Scientist: The target is a CENP-V/GFA domain-containing protein from Nocardia: MNGGCLCGNIRFSASGEPDFPHLCSCAHCQRLSGAPVMSWVSFPEEGFVWTGPGGEPTWFETFPQICRGFCAKCGSSVASKGDETGLIGVTITALDDHAGLVPVKQSFAHNAVPWLAPLG

The starting antibody Fv, numbered sequentially along each chain, is: VH: EVQLVQSGAEVKKPGASVKVSCKASGYNFTSNLMHWVRQAPGQGLEWIGYINLRKGKTTYRRKFQGRVTMTADTSTSTVYMELSSLRSEDTAVYYCARTSKYGRPIAYWGQGTLVTVSS VL: DVQVTQSPSSLSASVGDRVTITCRSSQSIDDIPSMATISWYLHKPGKAPQLLIYEVTDRASGVPDRFSGSGSGTDFTLTISSLQPEDFATYYCQQDANYRYTFGQGTKVEIK

Backbone model:
Amino acid sequence: MNGGCLCGNIRFSASGEPDFPHLCSCAHCQRLSGAPVMSWVSFPEEGFVWTGPGGEPTWFETFPQICRGFCAKCGSSVASKGDETGLIGVTITALDDHAGLVPVKQSFAHNAVPWLAPLG
Amino acid sequence: EVQLVQSGAEVKKPGASVKVSCKASGYNFTSNLMHWVRQAPGQGLEWIGYINLRKGKTTYRRKFQGRVTMTADTSTSTVYMELSSLRSEDTAVYYCARTSKYGRPIAYWGQGTLVTVSS
Amino acid sequence: DVQVTQSPSSLSASVGDRVTITCRSSQSIDDIPSMATISWYLHKPGKAPQLLIYEVTDRASGVPDRFSGSGSGTDFTLTISSLQPEDFATYYCQQDANYRYTFGQGTKVEIK
């Protein structure tokens, strides 16, 4: 599967199977996106490559051992990675084709804003 | 199915060391943290630390720093915890425990290994 | 490291009762930069601990609906809506800030 940021500077290709499409309403997701919820899906690091002219996104450590990746040119949040899992997360909507990636859970639902009902 | 099978009970004297094994099966051995947690008689659960099997990095609770060593053998899918300079208060049931795939909660536990430290 | 303290230390209740156990963290675990989660475990003598609740509110696989979690900031609650005979156990809350885990001291639930 292929995807990237709004401006095309950051692009990726993932050959592994997508796993765990979900929403997240933690405080970090809310502040980093400016949205009440972000959408995520994971891929194995094996078979995941950055293919765009900008190479890898800019990484920001939001929590010890957890980094968020964004495009420095357009500001798109595209990825998350941690030392502990061997997985790389991408925002579902960064994928060119995400129609089959329906979120199955909302993480940190207890942190959701009161004016938007959490998933399910 | 995920299984964690620990070595049998140990009896040790003060000042000795103990090495407890934890054999993992039913998942990709390096994909998750392996924690160790103990419970002394009449006490609550106490976190000891973990090993990150993908990175080889260990993190120990400060009170155990310098006395605990966690290692792994990927060819046998086995994690080890060695505790040195044993004292009577180290008498406890020791558990290996694995995190969930996507998070930090400890989802899978071994059966426990009783370590008794007595003179 | 963040400490968690449970209340009460023990309680007695009858089958069918609603039971509430509280967990208080020494600092907020939901806020930036200390964001973390609370998990709840059940532990019976001679058995391994069992994960009941993670991410404050989420039930682990196979955990009955009578178990629920709630809370935010520094104050968290495990609720058993209708106590069953098999719920006699010690319950622990646990925080995971910065991958440095701490457990509460435990709450022993006795059925009488």
């Amino acid at each position: 599967m292929n995807g990237g940021c709004l401006c095309g500077n950051i692009r990726f290709s993932a050959s592994g199977e997508p796993d765990f499409p979900h929403l997240c309403s933690c405080a970090h997701c809310q502040r980093l996106s400016g949205a009440p919820v972000m959408s995520w899906v994971s891929f194995p690091e094996e078979g995941f490559v950055w293919t765009g002219p900008g190479g890898e996104p800019t990484w920001f450590e939001t929590f010890p051992q957890i980094c968020r990746g964004f495009c420095a040119k357009c500001g798109s949040s595209v990825a998350s990675k941690g030392d502990e899992t061997g997985l790389i997360g991408v925002t579902i909507t960064a994928l060119d084709d995400h129609a089959g990636l329906v979120p199955v859970k909302q993480s940190f639902a207890h942190n959701a804003v009161p004016w938007l009902a959490p998933l399910g | 199915e995920v299984q964690l099978v620990q070595s049998g009970a140990e009896v040790k004297k003060p000042g000795a060391s103990v090495k407890v094994s934890c054999k993992a099966s039913g998942y990709n051995f390096t994909s998750n943290l392996m924690h160790w947690v103990r419970q002394a008689p009449g006490q609550g659960l106490e976190w000891i630390g973990y090993i990150n099997l993908r990175k080889g990095k260990t993190t120990y609770r400060r009170k155990f720093q310098g006395r605990v060593t966690m290692t792994a053998d990927t060819s046998t899918s086995t994690v080890y915890m060695e505790l040195s300079s044993l004292r009577s208060e180290d008498t406890a049931v020791y558990y290996c425990a694995r995190t969930s795939k996507y998070g930090r909660p400890i989802a899978y536990w071994g059966q426990g290994t009783l370590v008794t430290v007595s003179s | 490291d963040v400490q968690v303290t449970q209340s009460p230390s023990s309680l007695s209740a009858s089958v069918g009762d609603r039971v509430t156990i509280t967990c208080r963290s020494s600092q907020s675990i939901d806020d930036i930069p200390s964001m973390a989660t609370i998990s709840w475990y059940l532990h019976k003598p001679g058995k391994a601990p069992q994960l009941l609740i993670y991410e404050v509110t989420d039930r682990a696989s196979g955990v009955p609906d009578r178990f629920s979690g709630s809370g935010s900031g520094t104050d968290f609650t495990l609720t058993i809506s209708s106590l069953q005979p098999e719920d006699f156990a010690t319950y622990y809350c646990q925080q995971d800030a910065n991958y440095r885990y701490t457990f509460g001291q435990g709450t022993k639930v006795e059925i009488k």

Colleague: All structures and binding effects here are computed predictions, so experiments might show something different.

Scientist: Is the design with VH K55E and VL A97M worse at binding than the start?

Colleague: Yes, it is predicted to be worse, so the start remains the incumbent. VH Lys55 rests against target Asp83, and glutamate loses that contact, plausibly through charge repulsion. VL Met97 also loses alanine's light touch on target Phe63, so either substitution could be responsible.

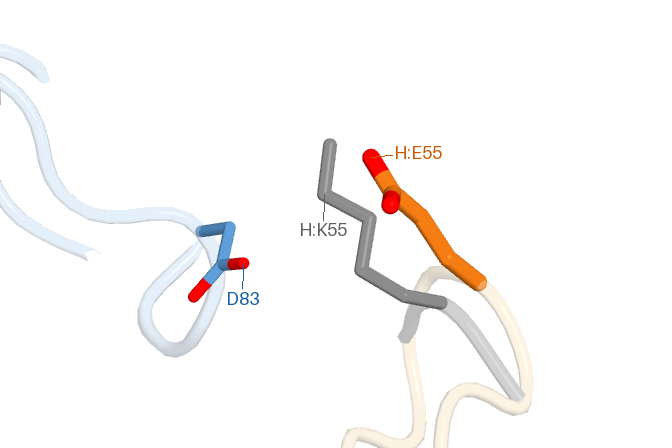
VH K55E beside target Asp83, with the old side chain gray, the new one orange and target residues blue. Each close-up shows one of several predicted models, with close polar atoms joined by dashes; the text counts only contacts that most of the models share.

Scientist: What happens to affinity with VH R104K and VL Y99F?

Colleague: Predicted affinity holds steady, and the incumbent stays. Both positions lose contact with target Phe63, but VL Phe99 keeps target Glu84 and meets Ile66, perhaps trading one hydrophobic contact for another.

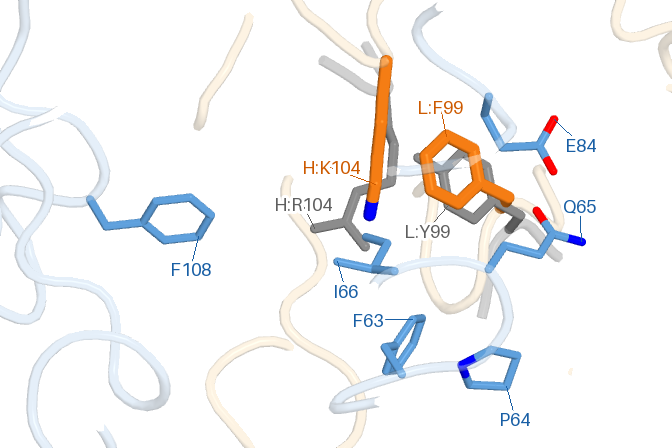
VL Y99F and VH R104K near target Phe63, Ile66 and Glu84.

Scientist: Is VH L53P with VL D30N, I32V and M35Q likely to strengthen binding?

Colleague: Yes, it is predicted to, and all four carry forward. VL Gln35 keeps methionine's packing against target Cys26 and Phe108, and exchanges His28 for Ala27, hydrogen-bonding to its backbone. VL Val32 settles against target Arg31, while VL Asn30 gives up a hydrogen bond to target His110. VH Pro53 makes no lasting contact. The glutamine amide may help, but its share cannot be separated.

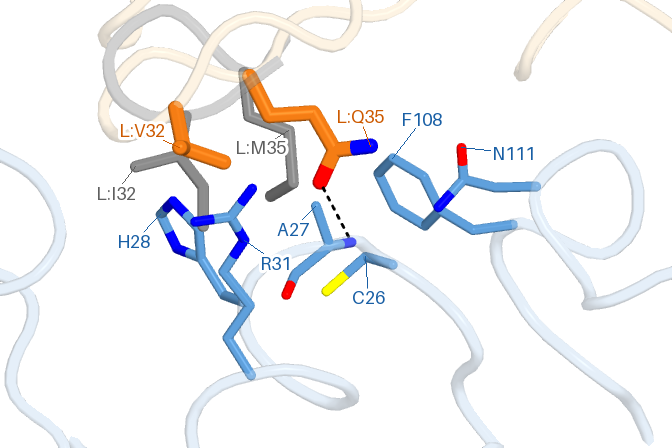
VL M35Q and I32V near target Cys26, Ala27, Arg31 and Phe108.

Scientist: Quick question: do VH K57S and VL Y99R make it bind better?

Colleague: Yes, modelled binding goes up, making this the incumbent. VL Arg99 lies against target Phe63 and Ile66 as tyrosine does, but adds a hydrogen bond to the Pro64 backbone and a salt bridge with Glu84. A long stem with a charged tip seems to suit this partly greasy, partly acidic patch. VH Ser57 only grazes target Gln65, where lysine packs, so arginine is the likelier contributor.

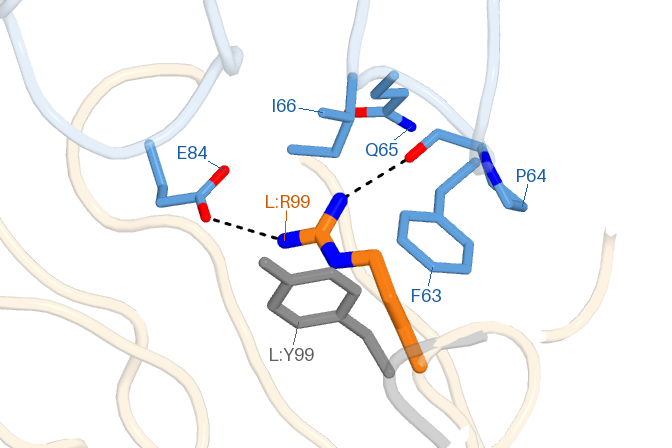
VL Y99R among target Phe63, Pro64, Ile66 and Glu84.

Scientist: Could you say whether VH Y102H with VL N30D is favourable for binding?

Colleague: It is computed to be neutral, and neither is kept. VH His102 stays against target Phe20 but loses tyrosine's hydrogen bond to Asp19. VL Asp30 loses the incumbent's hydrogen bond to target Asn111. Either these bonds matter little, or new contacts from VL Val32 to target Ala27 and His28 compensate.

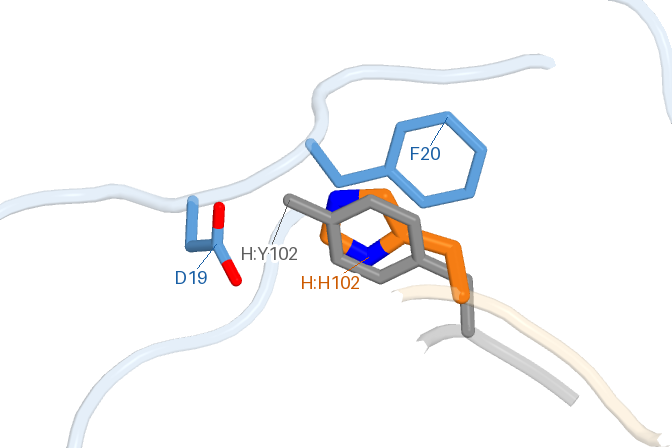
VH Y102H beside target Asp19 and Phe20.

Scientist: Comment on whether VH Y102V and R104G with VL Y54L and R99G favour binding.

Colleague: They strongly disfavour it in the prediction, so the incumbent stands. VL Gly99 has no side chain to maintain arginine's network, VL Leu54 loses target Lys105, and VH Gly104 loses only faint contacts. The binder shifts, taking VH Val102 from target Asp19 and Phe20 over to Gln65, Ile66 and Thr85. Removing several supports together may explain the move.

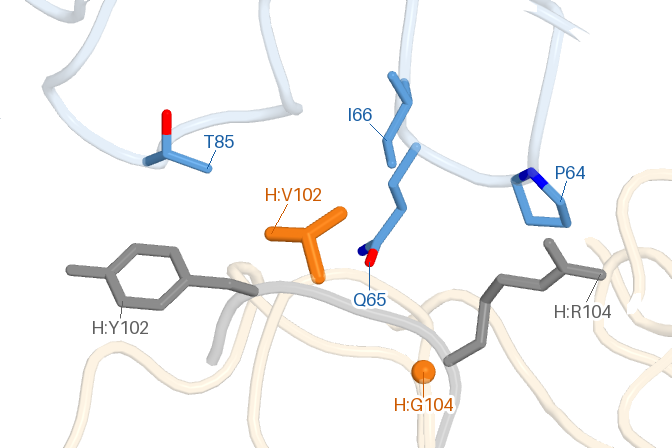
VH Y102V and R104G near target Gln65, Ile66 and Thr85, with the old binder laid onto the new pose.

Scientist: Is the design with VH Y102L and VL I29Q, E55D and R99V worse than the incumbent?

Colleague: Yes, predicted binding is far worse, and it is dropped. VL Asp55 keeps the charge but loses glutamate's salt bridge to target Lys105 and hydrogen bonds to Phe108 and His110, perhaps because it is shorter. VL Val99 offers packing without polar bonds, and VH Leu102 and VL Gln29 lose touch with the target. The pose shifts too, obscuring individual effects.

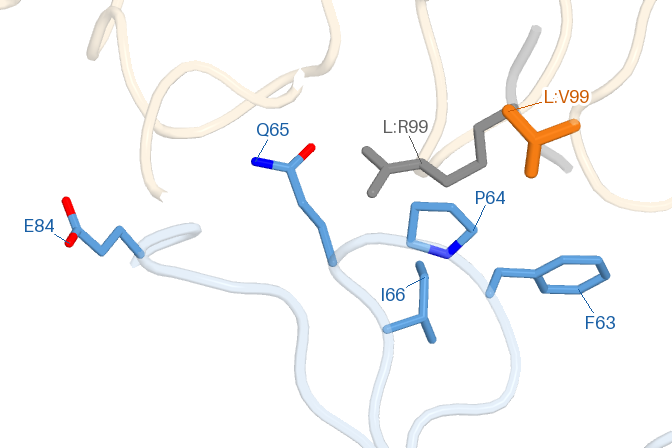
VL R99V near target Phe63, Pro64 and Glu84.

Scientist: What happens to affinity when VH S31N and VL D58T are introduced?

Colleague: Computed affinity stays level, so neither carries forward. VH Asn31 sits more fully against target Thr85, while VL Thr58 loses aspartate's salt bridge to target Lys105. The bridge from VH Arg54 to target Glu45 also goes, suggesting that neither pairing is essential.

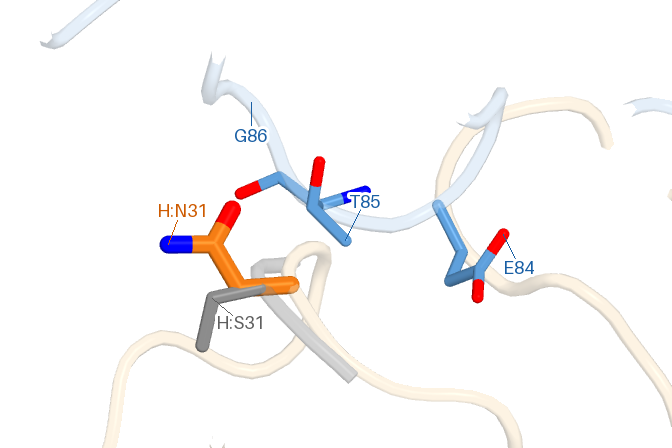
VH S31N beside target Glu84, Thr85 and Gly86.

Scientist: Are VH Y102F and VL R99N likely to strengthen binding?

Colleague: No, they are expected to weaken it greatly, and the incumbent stays. VL Asn99 merely brushes target Pro64, giving up arginine's packing and polar bonds. VH Phe102 keeps target Phe20 and loses Asp19. Histidine does the same there in a neutral design, so losing the arginine is the more probable cause.

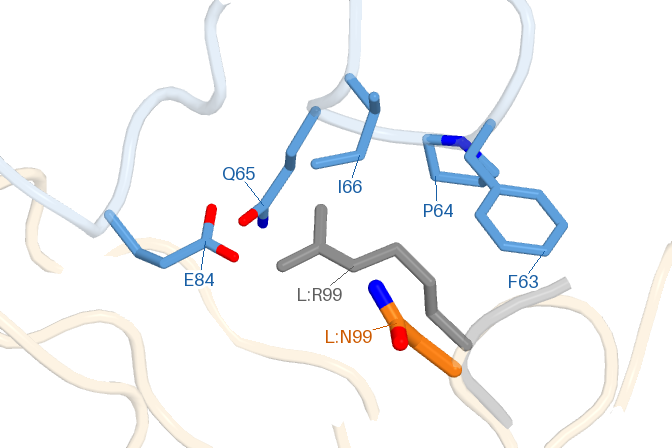
VL R99N near target Phe63, Pro64, Ile66 and Glu84.

Scientist: Do VH Y102P and VL Y54L make it bind better?

Colleague: No, modelled binding is much worse, and both are discarded. VH Pro102 keeps target Phe20 but not Asp19, and VL Leu54 loses the framework tyrosine's contact with target Lys105. Proline may distort CDR-H3, and leucine lacks a flat ring for the lysine to lie against. Either could account for the drop.

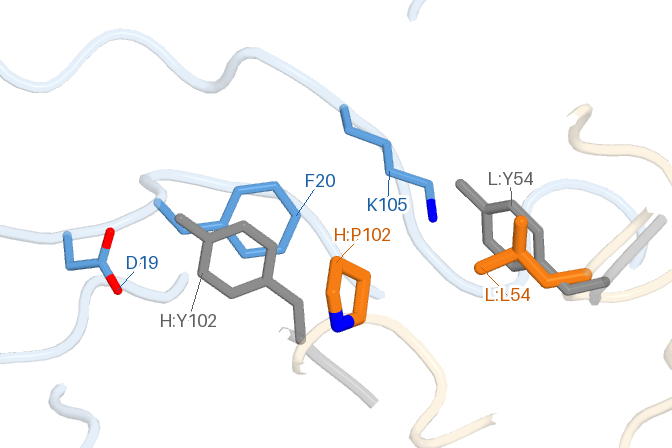
VH Y102P and VL Y54L with target Asp19, Phe20 and Lys105.

Scientist: Could you say whether VH Y102V with VL E55P is a favourable change?

Colleague: No, it is predicted to be very unfavourable, leaving the incumbent in place. VL Pro55 still touches target Phe108 and His110, but has neither a carboxylate nor a backbone NH, and glutamate's salt bridge and hydrogen bonds vanish. Neighbouring VL Tyr54 loses target Lys105 as well. VH Val102 retains only target Phe20 and may add to the cost.

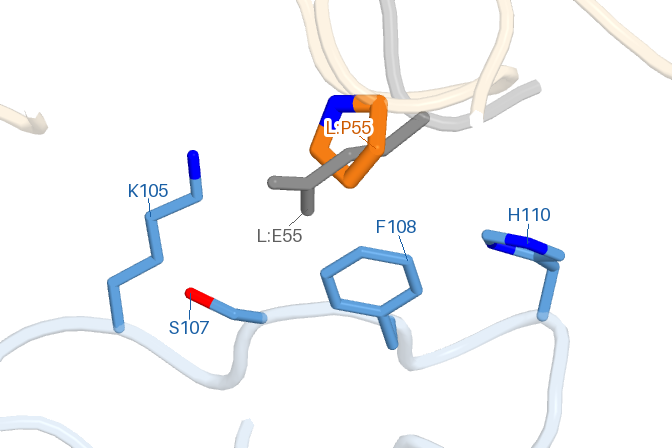
VL E55P near target Lys105, Phe108 and His110.

Scientist: Comment on whether VH S57K and P105D favour or disfavour binding.

Colleague: They favour it in the prediction, and this becomes the incumbent. Restored VH Lys57 reaches target Gln65 again. VH position 105 has no stable target contact before or after, so any effect is presumably indirect, perhaps through loop shape. Nearby VH Arg104 gains packing against target Phe63, while VH Asn52 loses its bond to the target Asp83 backbone. Since an earlier design improves while removing this lysine, the contacts don't settle the cause.

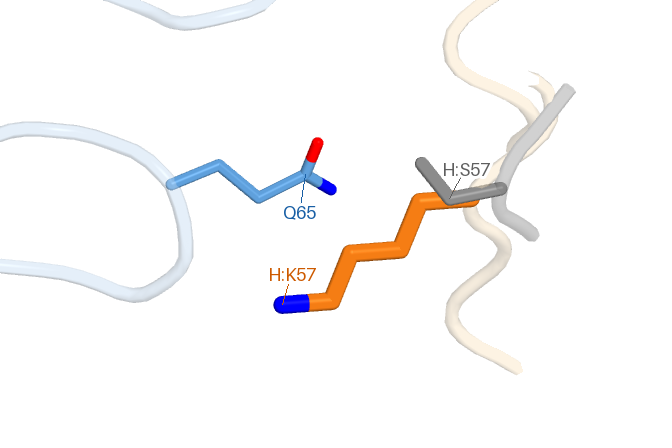
VH S57K beside target Gln65.

Scientist: Is the design with VH N52R and R54V worse at binding than the incumbent?

Colleague: Yes, it is computed to be worse and is set aside. VH Arg52 stays against target Glu84 but forms no salt bridge, and loses asparagine's hydrogen bond to Gln65. VH Val54 gives up the bridge to target Glu45 and only skims Glu84. VH Leu33 also loses its contact with that glutamate.

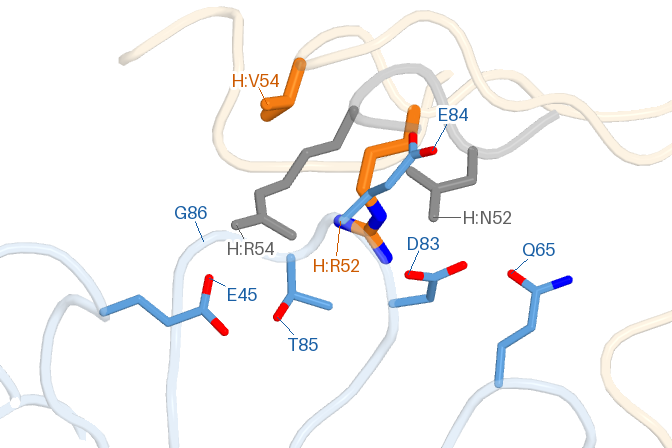
VH N52R and R54V near target Glu45, Gln65 and Glu84.

Scientist: What happens to affinity if VH R54V comes with N52G instead?

Colleague: Predicted affinity holds steady, so the incumbent remains. The same bonds to target Gln65 and Glu45 go, but VH Val54 now nestles against target Glu84 and Thr85, and VH Lys57 gains target Asp83. These two designs differ only at VH position 52, so glycine is better tolerated than arginine in this setting, possibly because bulk crowds the neighbours.

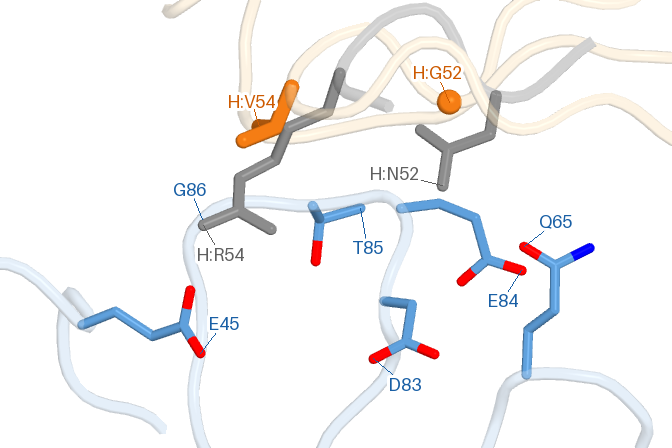
VH R54V and N52G near target Glu45, Glu84 and Thr85.

Scientist: Are VL P33N and E55Y likely to strengthen binding?

Colleague: No, they are predicted to weaken it sharply, and neither is kept. VL Tyr55 lies against target Lys105, Ser107 and Phe108 and retains the bond to His110, but loses the salt bridge and the bond to the Phe108 backbone. Packing seems a poor replacement for these. However, VL Asn33 also loses proline's backbone hydrogen bond to target His28 and may loosen CDR-L1.

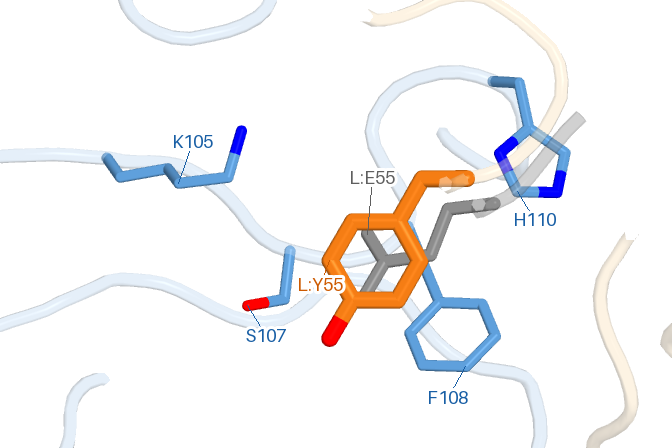
VL E55Y near target Lys105, Ser107, Phe108 and His110.

Scientist: Which design is best overall?

Colleague: The incumbent, carrying VH L53P and P105D with VL D30N, I32V, M35Q and Y99R. It is predicted to bind far better than the start, with a confidently modelled interface: VH: EVQLVQSGAEVKKPGASVKVSCKASGYNFTSNLMHWVRQAPGQGLEWIGYINPRKGKTTYRRKFQGRVTMTADTSTSTVYMELSSLRSEDTAVYYCARTSKYGRDIAYWGQGTLVTVSS VL: DVQVTQSPSSLSASVGDRVTITCRSSQSINDVPSQATISWYLHKPGKAPQLLIYEVTDRASGVPDRFSGSGSGTDFTLTISSLQPEDFATYYCQQDANRRYTFGQGTKVEIK

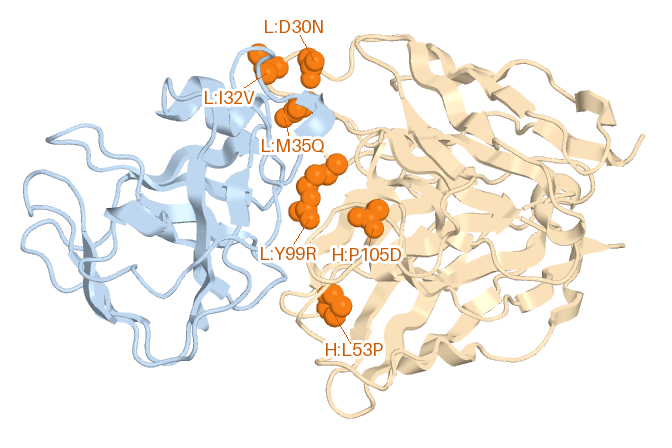
The final complex, with the target pale blue, the binder pale orange and side chains that differ from the start as orange spheres.

Scientist: What does this target want from a binder?

Colleague: The predictions favour two main anchors, both inferred from combined substitutions. One is arginine at VL 99, spanning target Phe63, Pro64, Ile66 and Glu84. The other is glutamate at VL 55, bonding to target Lys105, Phe108 and His110, with VL Tyr54 alongside. They also lean toward glutamine at VL 35 for the target Ala27 backbone, tyrosine or histidine at VH 102 against target Phe20, and lysine at VH 55 beside target Asp83.

They argue against short side chains at VL 99, any tested replacement of VL Glu55, even aspartate, an acid at VH 55 and arginine at VH 52. The salt bridges from VH Arg54 and VL Asp58 appear more negotiable.